Antibody Fv variants against a halobacterial output domain

Target sequence: MNAPSFEPTFDADDGRYHLECSWDGRDQPGLVVIQAVADVLGRDPLDLEPLQATVDVDALTKLLTRHETPSLLVTFEYADATVTIDRSGSVTIDPD

Starting Fv: VH: QVQLVQSGGGVVQPGRSLKLSCLASGYLSPNSWINWVKQRPGRGLEWIGRISPESGRTHYNQDFKDRFTISRDKSKNTLYLQMNSLRPEDTAVYYCARTDKISPADWGQGTLVTVSS VL: DIQMTQSPSTLSASVGDRVTITCKASENIFFYLSWYQQKPGKAPKLLIYGANYLHTGVPSRFSGSGSGTDFTLTISSLQPDDFATYYCGQTQGGPPTFGQGTKVEVK

Folding the sequences together gives this model.
């Protein structure tokens, strides 16, 4: 199982950072969010606020890894960024 | 996959200095921080500090900041632990370890430092 | 600094036993808890990160649970390779700190 890229790619057209992940392997949504936001902000992931203070990580994981229709999109603020994440593995990070 | 190869240990007298090396091979993401961790014989693990190989920024455990300095040579992919004014209680194995996600995950093999009169 | 307290300090067990080790943090560390295995003369090996996520290549008989301040490492059926010392470590706040270790030894 290859790890997803935690190196988000900047899109100049929308001013946001994007990456693609897979939730049906060993990728964990909460840890992807922490690493990706830290990468976008150029910060040590261990200096970011605890993710669980912002979102229930277990609930997020269950929502994203279930194979039930319809599609799901979750948006929340974390650290100095807005995170959007969906069941397809798309993660978008919009820094403040 | 990152491998950390350590060197520079040995037996030294109290009051002397020693510089430990940690060579990183393989891919390091720009935000991959390298930790230094001390383990005295029969004791647990004690974090010394960490460094960003990319920026050279450091964070220290205050207990070590007065005598220990963490640095890097970006061109050699090597991290260093400079230990000054060594004391018998500094006798330990010293590890470097790369943070993966939120945990020190890839550990070097350790370097033994013995401080003895 | 956040103090990590493990119990028990030493545990005698036989191959096939279910082994449970606990770790208590002096303040809320959310899921910023990792478990390590260390054998004599070797570096620590990461087993569990984020309280309950299995690190790559670690056998599925290892599992972690808990959040906040109380955490547990479980080995469902102890194997000969599992006799070792186990540490928990936190990275939520202040200097990272580790528990004092739990030695799992042959009964």
């Amino acid at each position: 199982m290859n790890a997803p890229s935690f190196e988000p790619t900047f899109d100049a057209d929308d001013g946001r950072y994007h990456l693609e992940c897979s939730w049906d392997g060993r990728d964990q949504p909460g840890l992807v969010v922490i690493q990706a936001v830290a990468d976008v902000l150029g910060r040590d992931p261990l200096d970011l606020e605890p993710l669980q203070a912002t979102v229930d990580v277990d609930a997020l994981t269950k929502l994203l890894t279930r194979h039930e229709t319809p599609s799901l999109l979750v948006t929340f603020e974390y650290a100095d960024a807005t995170v959007t994440i969906d069941r397809s593995g798309s993660v978008t990070i919009d820094p403040d | 996959q990152v491998q950390l190869v350590q060197s520079g240990g040995g037996v030294v007298q109290p009051g002397r200095s020693l510089k430990l090396s940690c060579l990183a091979s393989g891919y390091l993401s720009p935000n991959s921080w390298i930790n230094w961790v001390k383990q005295r014989p029969g004791r647990g693990l004690e974090w010394i500090g960490r460094i960003s190989p990319e920026s050279g920024r450091t964070h220290y455990n205050q207990d070590f900041k007065d005598r220990f300095t963490i640095s890097r040579d970006k061109s050699k992919n090597t991290l260093y632990l400079q230990m000054n004014s060594l004391r018998p209680e500094d006798t330990a194995v010293y590890y470097c370890a790369r943070t993966d996600k939120i945990s020190p995950a890839d550990w070097g093999q350790g370097t033994l430092v013995t401080v003895s009169s | 600094d956040i103090q990590m307290t493990q119990s028990p300090s030493t545990l005698s067990a036989s191959v096939g036993d279910r082994v449970t080790i606990t770790c208590k943090a002096s303040e809320n560390i959310f899921f910023y808890l990792s478990w390590y295995q260390q054998k004599p003369g070797k570096a620590p090996k990461l087993l569990i990160y984020g309280a309950n996520y299995l690190h790559t290549g670690v056998p599925s008989r290892f599992s972690g649970s808990g959040s906040g301040t109380d955490f547990t490492l479980t080995i469902s059926s102890l194997q000969p390779d599992d006799f070792a010392t186990y540490y928990c470590g936190q990275t939520q706040g202040g200097p990272p700190t580790f528990g004092q270790g739990t030695k799992v030894e042959v009964k």

The target is a halobacterial output domain-containing protein from Halorubellus, possibly just one domain of it. The site combines nonpolar residues, including Leu31, Ile34, Leu46 and Pro50, with the acidic Asp44 and Asp47. In the starting design, CDR-H3 and the light chain cover the nonpolar part, while H:Arg50 forms salt bridges with both aspartates.

H: and L: mark the binder's heavy and light chains, and unprefixed residues belong to the target. Numbering runs sequentially along each chain. All structures and binding effects here are computed and still need experimental testing.

1. Relative to the starting design, L:Phe30→Tyr is predicted to strengthen the association greatly. This CDR-L1 ring rests on Pro50 and Gln52 with or without the added hydroxyl. Elsewhere, H:Asn31 gains hydrogen bonds to the backbone of Ala38 and Arg43. The local contacts do not explain so large a gain. The mutation is carried forward.

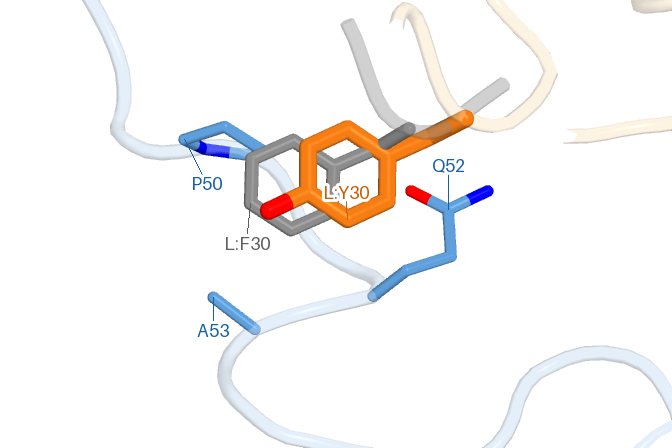
L:Phe30→Tyr beside Pro50, Gln52 and Ala53, with the old side chain gray, the new one orange and target residues blue. Only one of the repeated predictions is pictured each time, with dashes for its possible hydrogen bonds; a bond that most other predictions lack is treated as absent in the text.

2. Given L:Ala51→Ile, the model expects improved binding. In CDR-L2, alanine has no steady target contact and isoleucine only grazes Gln28, but the pose shifts. H:Asn31 settles against Gly42 and Arg43, and H:Arg50 hydrogen-bonds to the Leu46 backbone. Hydrogen bonds from H:Tyr27 to Glu7 and from H:Asn31 to Ala38 and Asp39 are lost. The benefit may come from this reseating, and the mutation is kept.

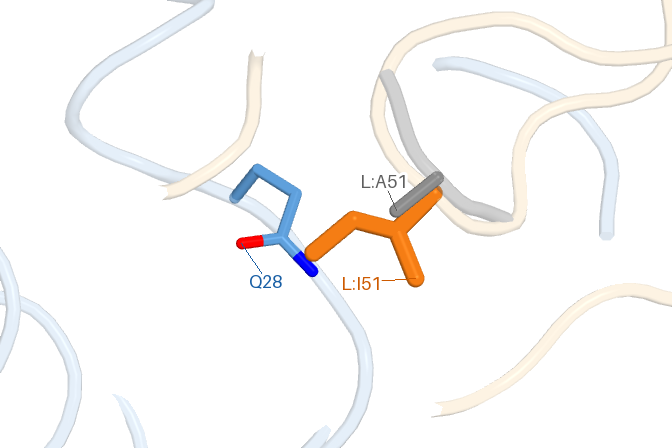
L:Ala51→Ile near Gln28, with the old binder laid onto the new pose.

3. Against the target, the L:Phe31→Asn variant is predicted to perform far worse than the best design so far. This CDR-L1 phenylalanine lies against Gln28, Gly30, Leu31, Ile34 and Val57, whereas asparagine only brushes Leu31 and Gln52. The pose shifts, trading heavy-chain contacts and taking L:Tyr30 off Val57. A small polar amide is probably a poor cover for this largely nonpolar patch, so phenylalanine stays.

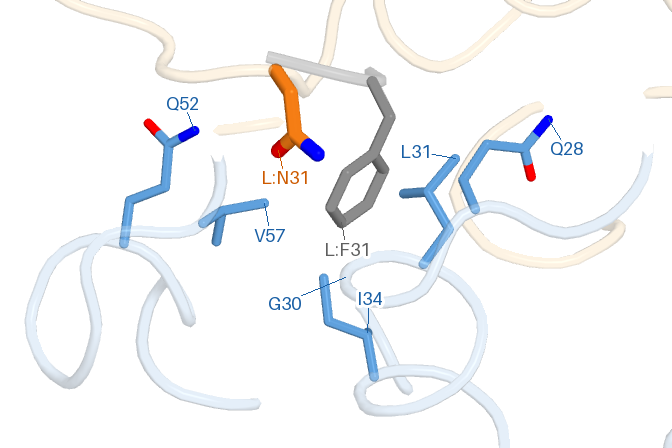
L:Phe31→Asn with Gln28, Gly30, Leu31, Ile34, Gln52 and Val57.

4. Applied to the best design so far, L:Tyr32→Ser disfavors binding in the model. The CDR-L1 tyrosine packs against Ile34 and Leu46, while serine makes no lasting contact. L:Gln92 gains a hydrogen bond to Gln52 and H:Arg50 packs against Leu46, but these apparently cannot make up for the missing ring. The mutation is dropped.

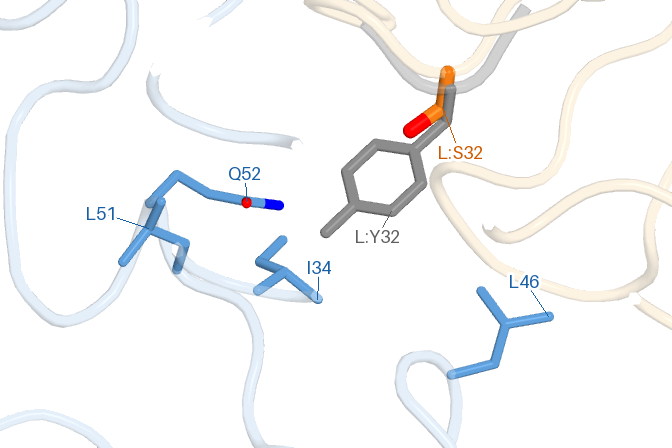
L:Tyr32→Ser with Ile34, Leu46, Leu51 and Gln52.

5. Relative to the best design so far, L:Gly50→Leu sharply weakens the predicted association. The CDR-L2 glycine sits just within reach of Gln28 and Leu31, and with leucine the complex cannot be placed reliably. There may be no room for a bulky side chain here, or the loop may need glycine's backbone freedom. Glycine is retained.

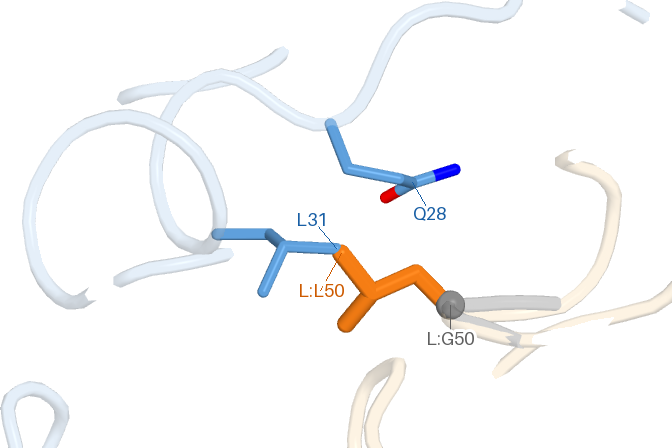
L:Gly50→Leu near Gln28 and Leu31, with the variant laid onto the earlier design's pose.

6. Given H:Thr99→Ser, binding is expected to improve. The CDR-H3 threonine lightly touches Asp44 and Leu46, and serine has no steady contact with the target. Removing a methyl group might let the loop settle more easily, but the contacts do not show why it helps. This variant becomes the best design so far.

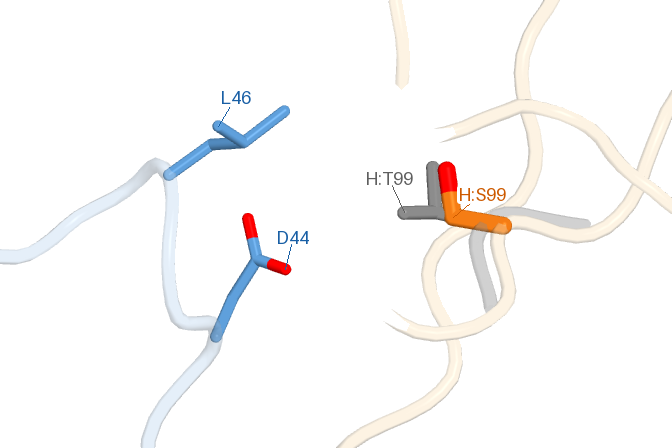
H:Thr99→Ser near Asp44 and Leu46.

7. The H:Lys101→Arg variant is predicted to perform worse than the best design so far. Both side chains reach from CDR-H3 to Phe6 and Gln35, and both are positive, so neither contacts nor charge explain the loss. Arginine's broad guanidinium group may fit less well than lysine's slender tip. Lysine stays.

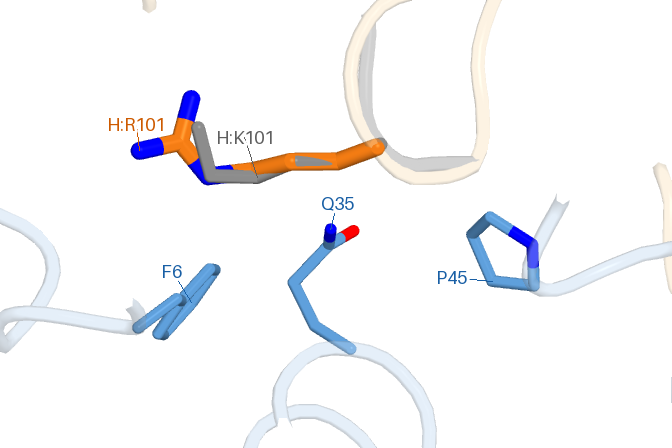
H:Lys101→Arg with Phe6, Gln35 and Pro45.

8. Applied to the best design so far, L:Tyr53→Asp strongly disfavors predicted binding. This CDR-L2 tyrosine packs against the N-terminal stretch from Met1 to Pro4 and against Asp27, Gln28 and Leu31. It also hydrogen-bonds to Asp27 and the Gln28 backbone. With aspartate, no dependable pose emerges. Losing the ring's broad surface is the likely cause, perhaps compounded by repulsion from Asp27. The mutation is discarded.

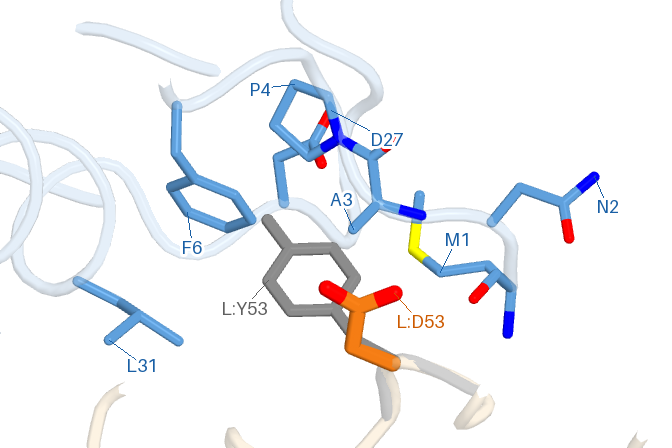
L:Tyr53→Asp with Met1 to Pro4, Phe6, Asp27 and Leu31, the variant laid onto the earlier design's pose.

9. Relative to the best design so far, H:Lys101→Phe is expected to weaken the association greatly. Lysine lies along Phe6 and Gln35, while the phenylalanine variant has no convincing bound arrangement. Together with the arginine result, this suggests that the spot suits a slim, flexible chain, and the lost charge may matter too. Lysine is again retained.

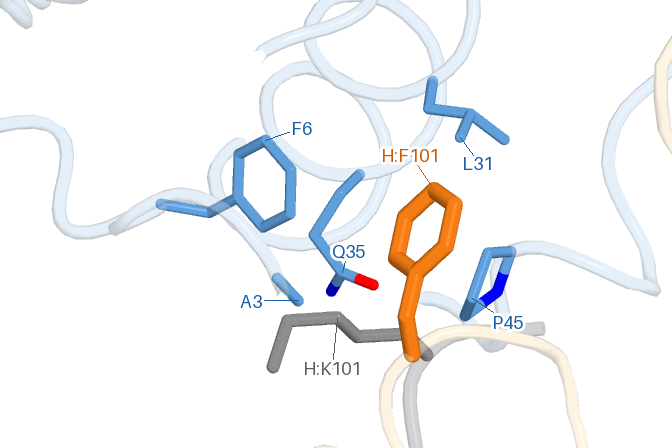
H:Lys101→Phe with Ala3, Phe6, Leu31, Gln35 and Pro45.

10. Given H:Asn31→Ala, the model expects essentially unaltered binding. The CDR-H1 asparagine touches Gly42 and Arg43, and alanine keeps only the Arg43 contact. In this pose, the amide seems to contribute little against that target loop. With no clear gain, the mutation is not adopted.

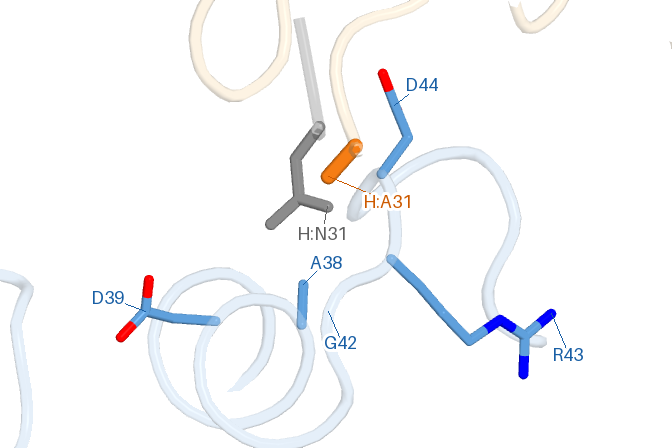
H:Asn31→Ala with Ala38, Asp39, Gly42, Arg43 and Asp44.

11. Against the target, the H:Ile102→Leu variant is modelled as worse than the best design so far. The CDR-H3 isoleucine packs against Leu31 and Leu46. Leucine keeps both and adds Ile34 and Pro45, but L:Tyr32 loses its contact with Leu46. The different branching may disturb the neighboring ring, so touching more residues need not mean a better fit. Isoleucine stays.

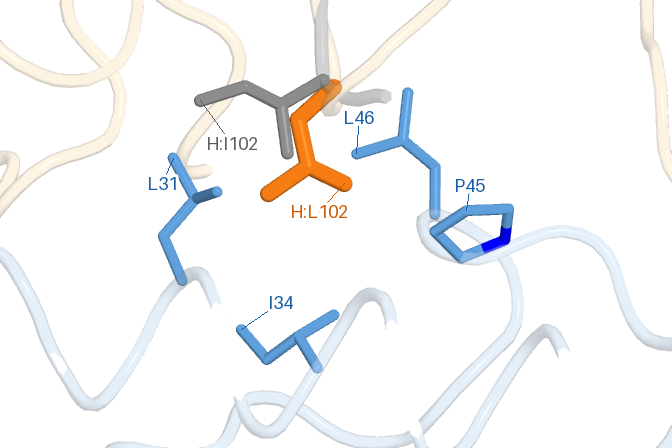
H:Ile102→Leu with Leu31, Ile34, Pro45 and Leu46.

12. Applied to the best design so far, L:Tyr53→Glu is predicted to disfavor binding heavily. Tyrosine's network with the N-terminus, Asp27, Gln28 and Leu31 gives way to a complex with no trustworthy pose. Glutamate is longer than aspartate, but it likewise lacks a ring and would bring negative charge near Asp27. It is not carried forward.

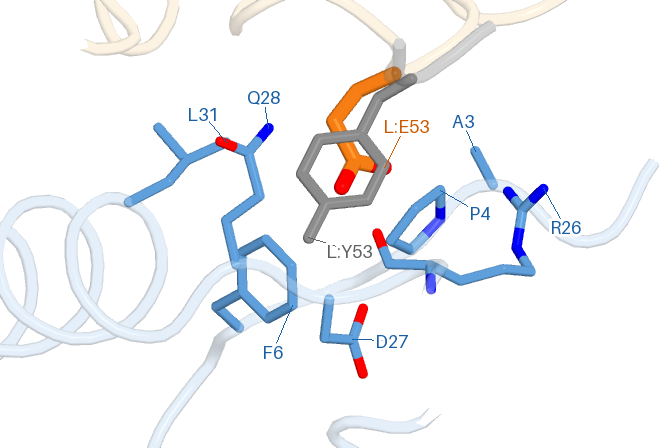
L:Tyr53→Glu with Ala3, Pro4, Phe6, Arg26, Asp27, Gln28 and Leu31.

13. Relative to the best design so far, L:Tyr32→Phe weakens the computed association. Phenylalanine packs against Ile34 and Leu46 just as tyrosine does. The hydroxyl therefore appears to matter, although it has no steady hydrogen bond to the target in the current pose and the contacts leave its role unexplained. Tyrosine is kept.

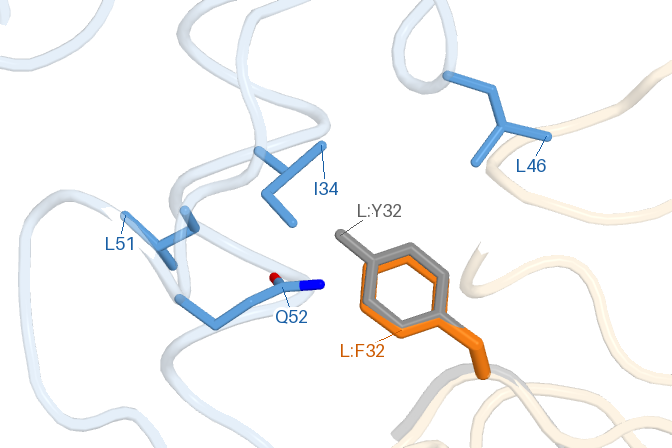
L:Tyr32→Phe with Ile34, Leu46, Leu51 and Gln52.

14. Given L:Tyr53→Arg, the model expects greatly diminished binding. Arginine forms a salt bridge with Asp27 and a hydrogen bond to the Arg26 backbone, but keeps only Pro4 of tyrosine's packing partners. L:Asn52 and L:Leu54 also lose their backbone hydrogen bonds to Met1. Since both charges fare badly here, the ring's packing probably matters more than charge pairing. The mutation is dropped.

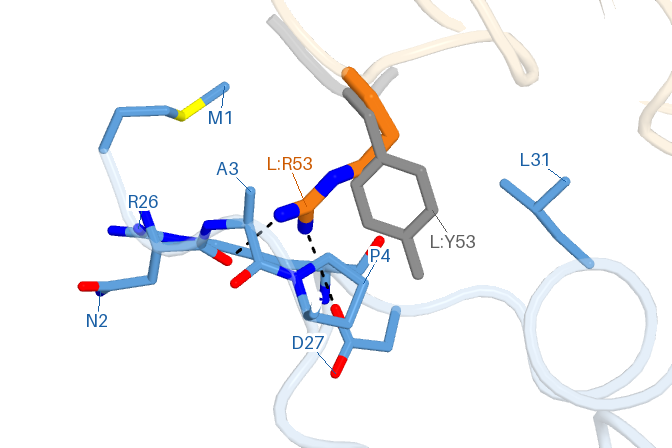
L:Tyr53→Arg with Met1 to Pro4, Arg26, Asp27 and Leu31.

15. The L:Tyr32→Trp variant is predicted to perform far worse than the best design so far. Tryptophan preserves the packing against Ile34 and Leu46 and adds a hydrogen bond to Gln52, but H:Ile102 and L:Thr91 both lose contact with Leu46. The larger indole may crowd these neighbors off the target. Tyrosine remains.

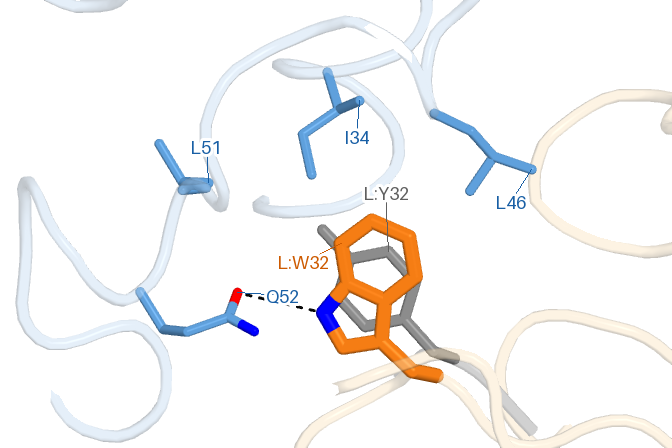
L:Tyr32→Trp with Ile34, Leu46, Leu51 and Gln52.

The best design overall is variant 6, carrying L:Phe30→Tyr + L:Ala51→Ile + H:Thr99→Ser. It is predicted to bind far better than the starting design, with a confidently modelled interface.

Final Fv: VH: QVQLVQSGGGVVQPGRSLKLSCLASGYLSPNSWINWVKQRPGRGLEWIGRISPESGRTHYNQDFKDRFTISRDKSKNTLYLQMNSLRPEDTAVYYCARSDKISPADWGQGTLVTVSS VL: DIQMTQSPSTLSASVGDRVTITCKASENIYFYLSWYQQKPGKAPKLLIYGINYLHTGVPSRFSGSGSGTDFTLTISSLQPDDFATYYCGQTQGGPPTFGQGTKVEVK

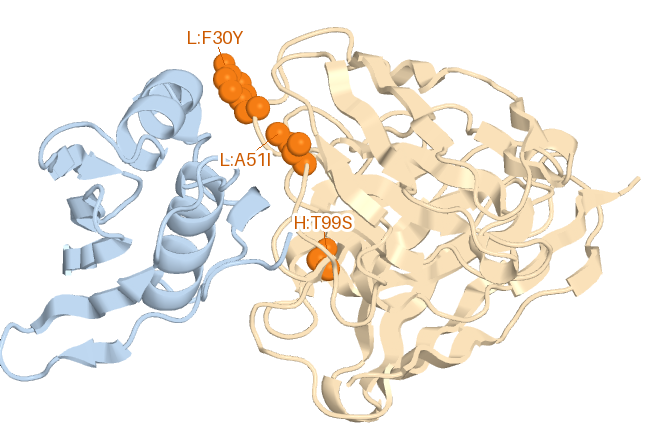
The final complex, with the target pale blue, the binder pale orange and side chains that differ from the start as orange spheres.

The predictions favor a binder that covers Leu31, Ile34, Leu46 and Val57 with closely fitted side chains: aromatic L:Phe31 and L:Tyr32, and β-branched H:Ile102. They favor tyrosine at L:53, spanning the N-terminus and the Asp27–Gln28 loop, and slender lysine at H:101 against Phe6 and Gln35. Around this core they prefer L:Tyr30, L:Ile51 and H:Ser99, the last two probably acting indirectly, while H:31 tolerates alanine. The final model also pairs Asp44 with H:Arg50 and Asp47 with H:Arg57 and H:His59, though no variant tests those positions.

The predictions argue against charged residues at L:53, small polar residues at L:31 or L:32, and extra bulk at L:50, L:32 or H:101. Even conservative swaps at L:32, H:101 and H:102 reduce predicted binding, and a new hydrogen bond or salt bridge does not appear to repay lost packing.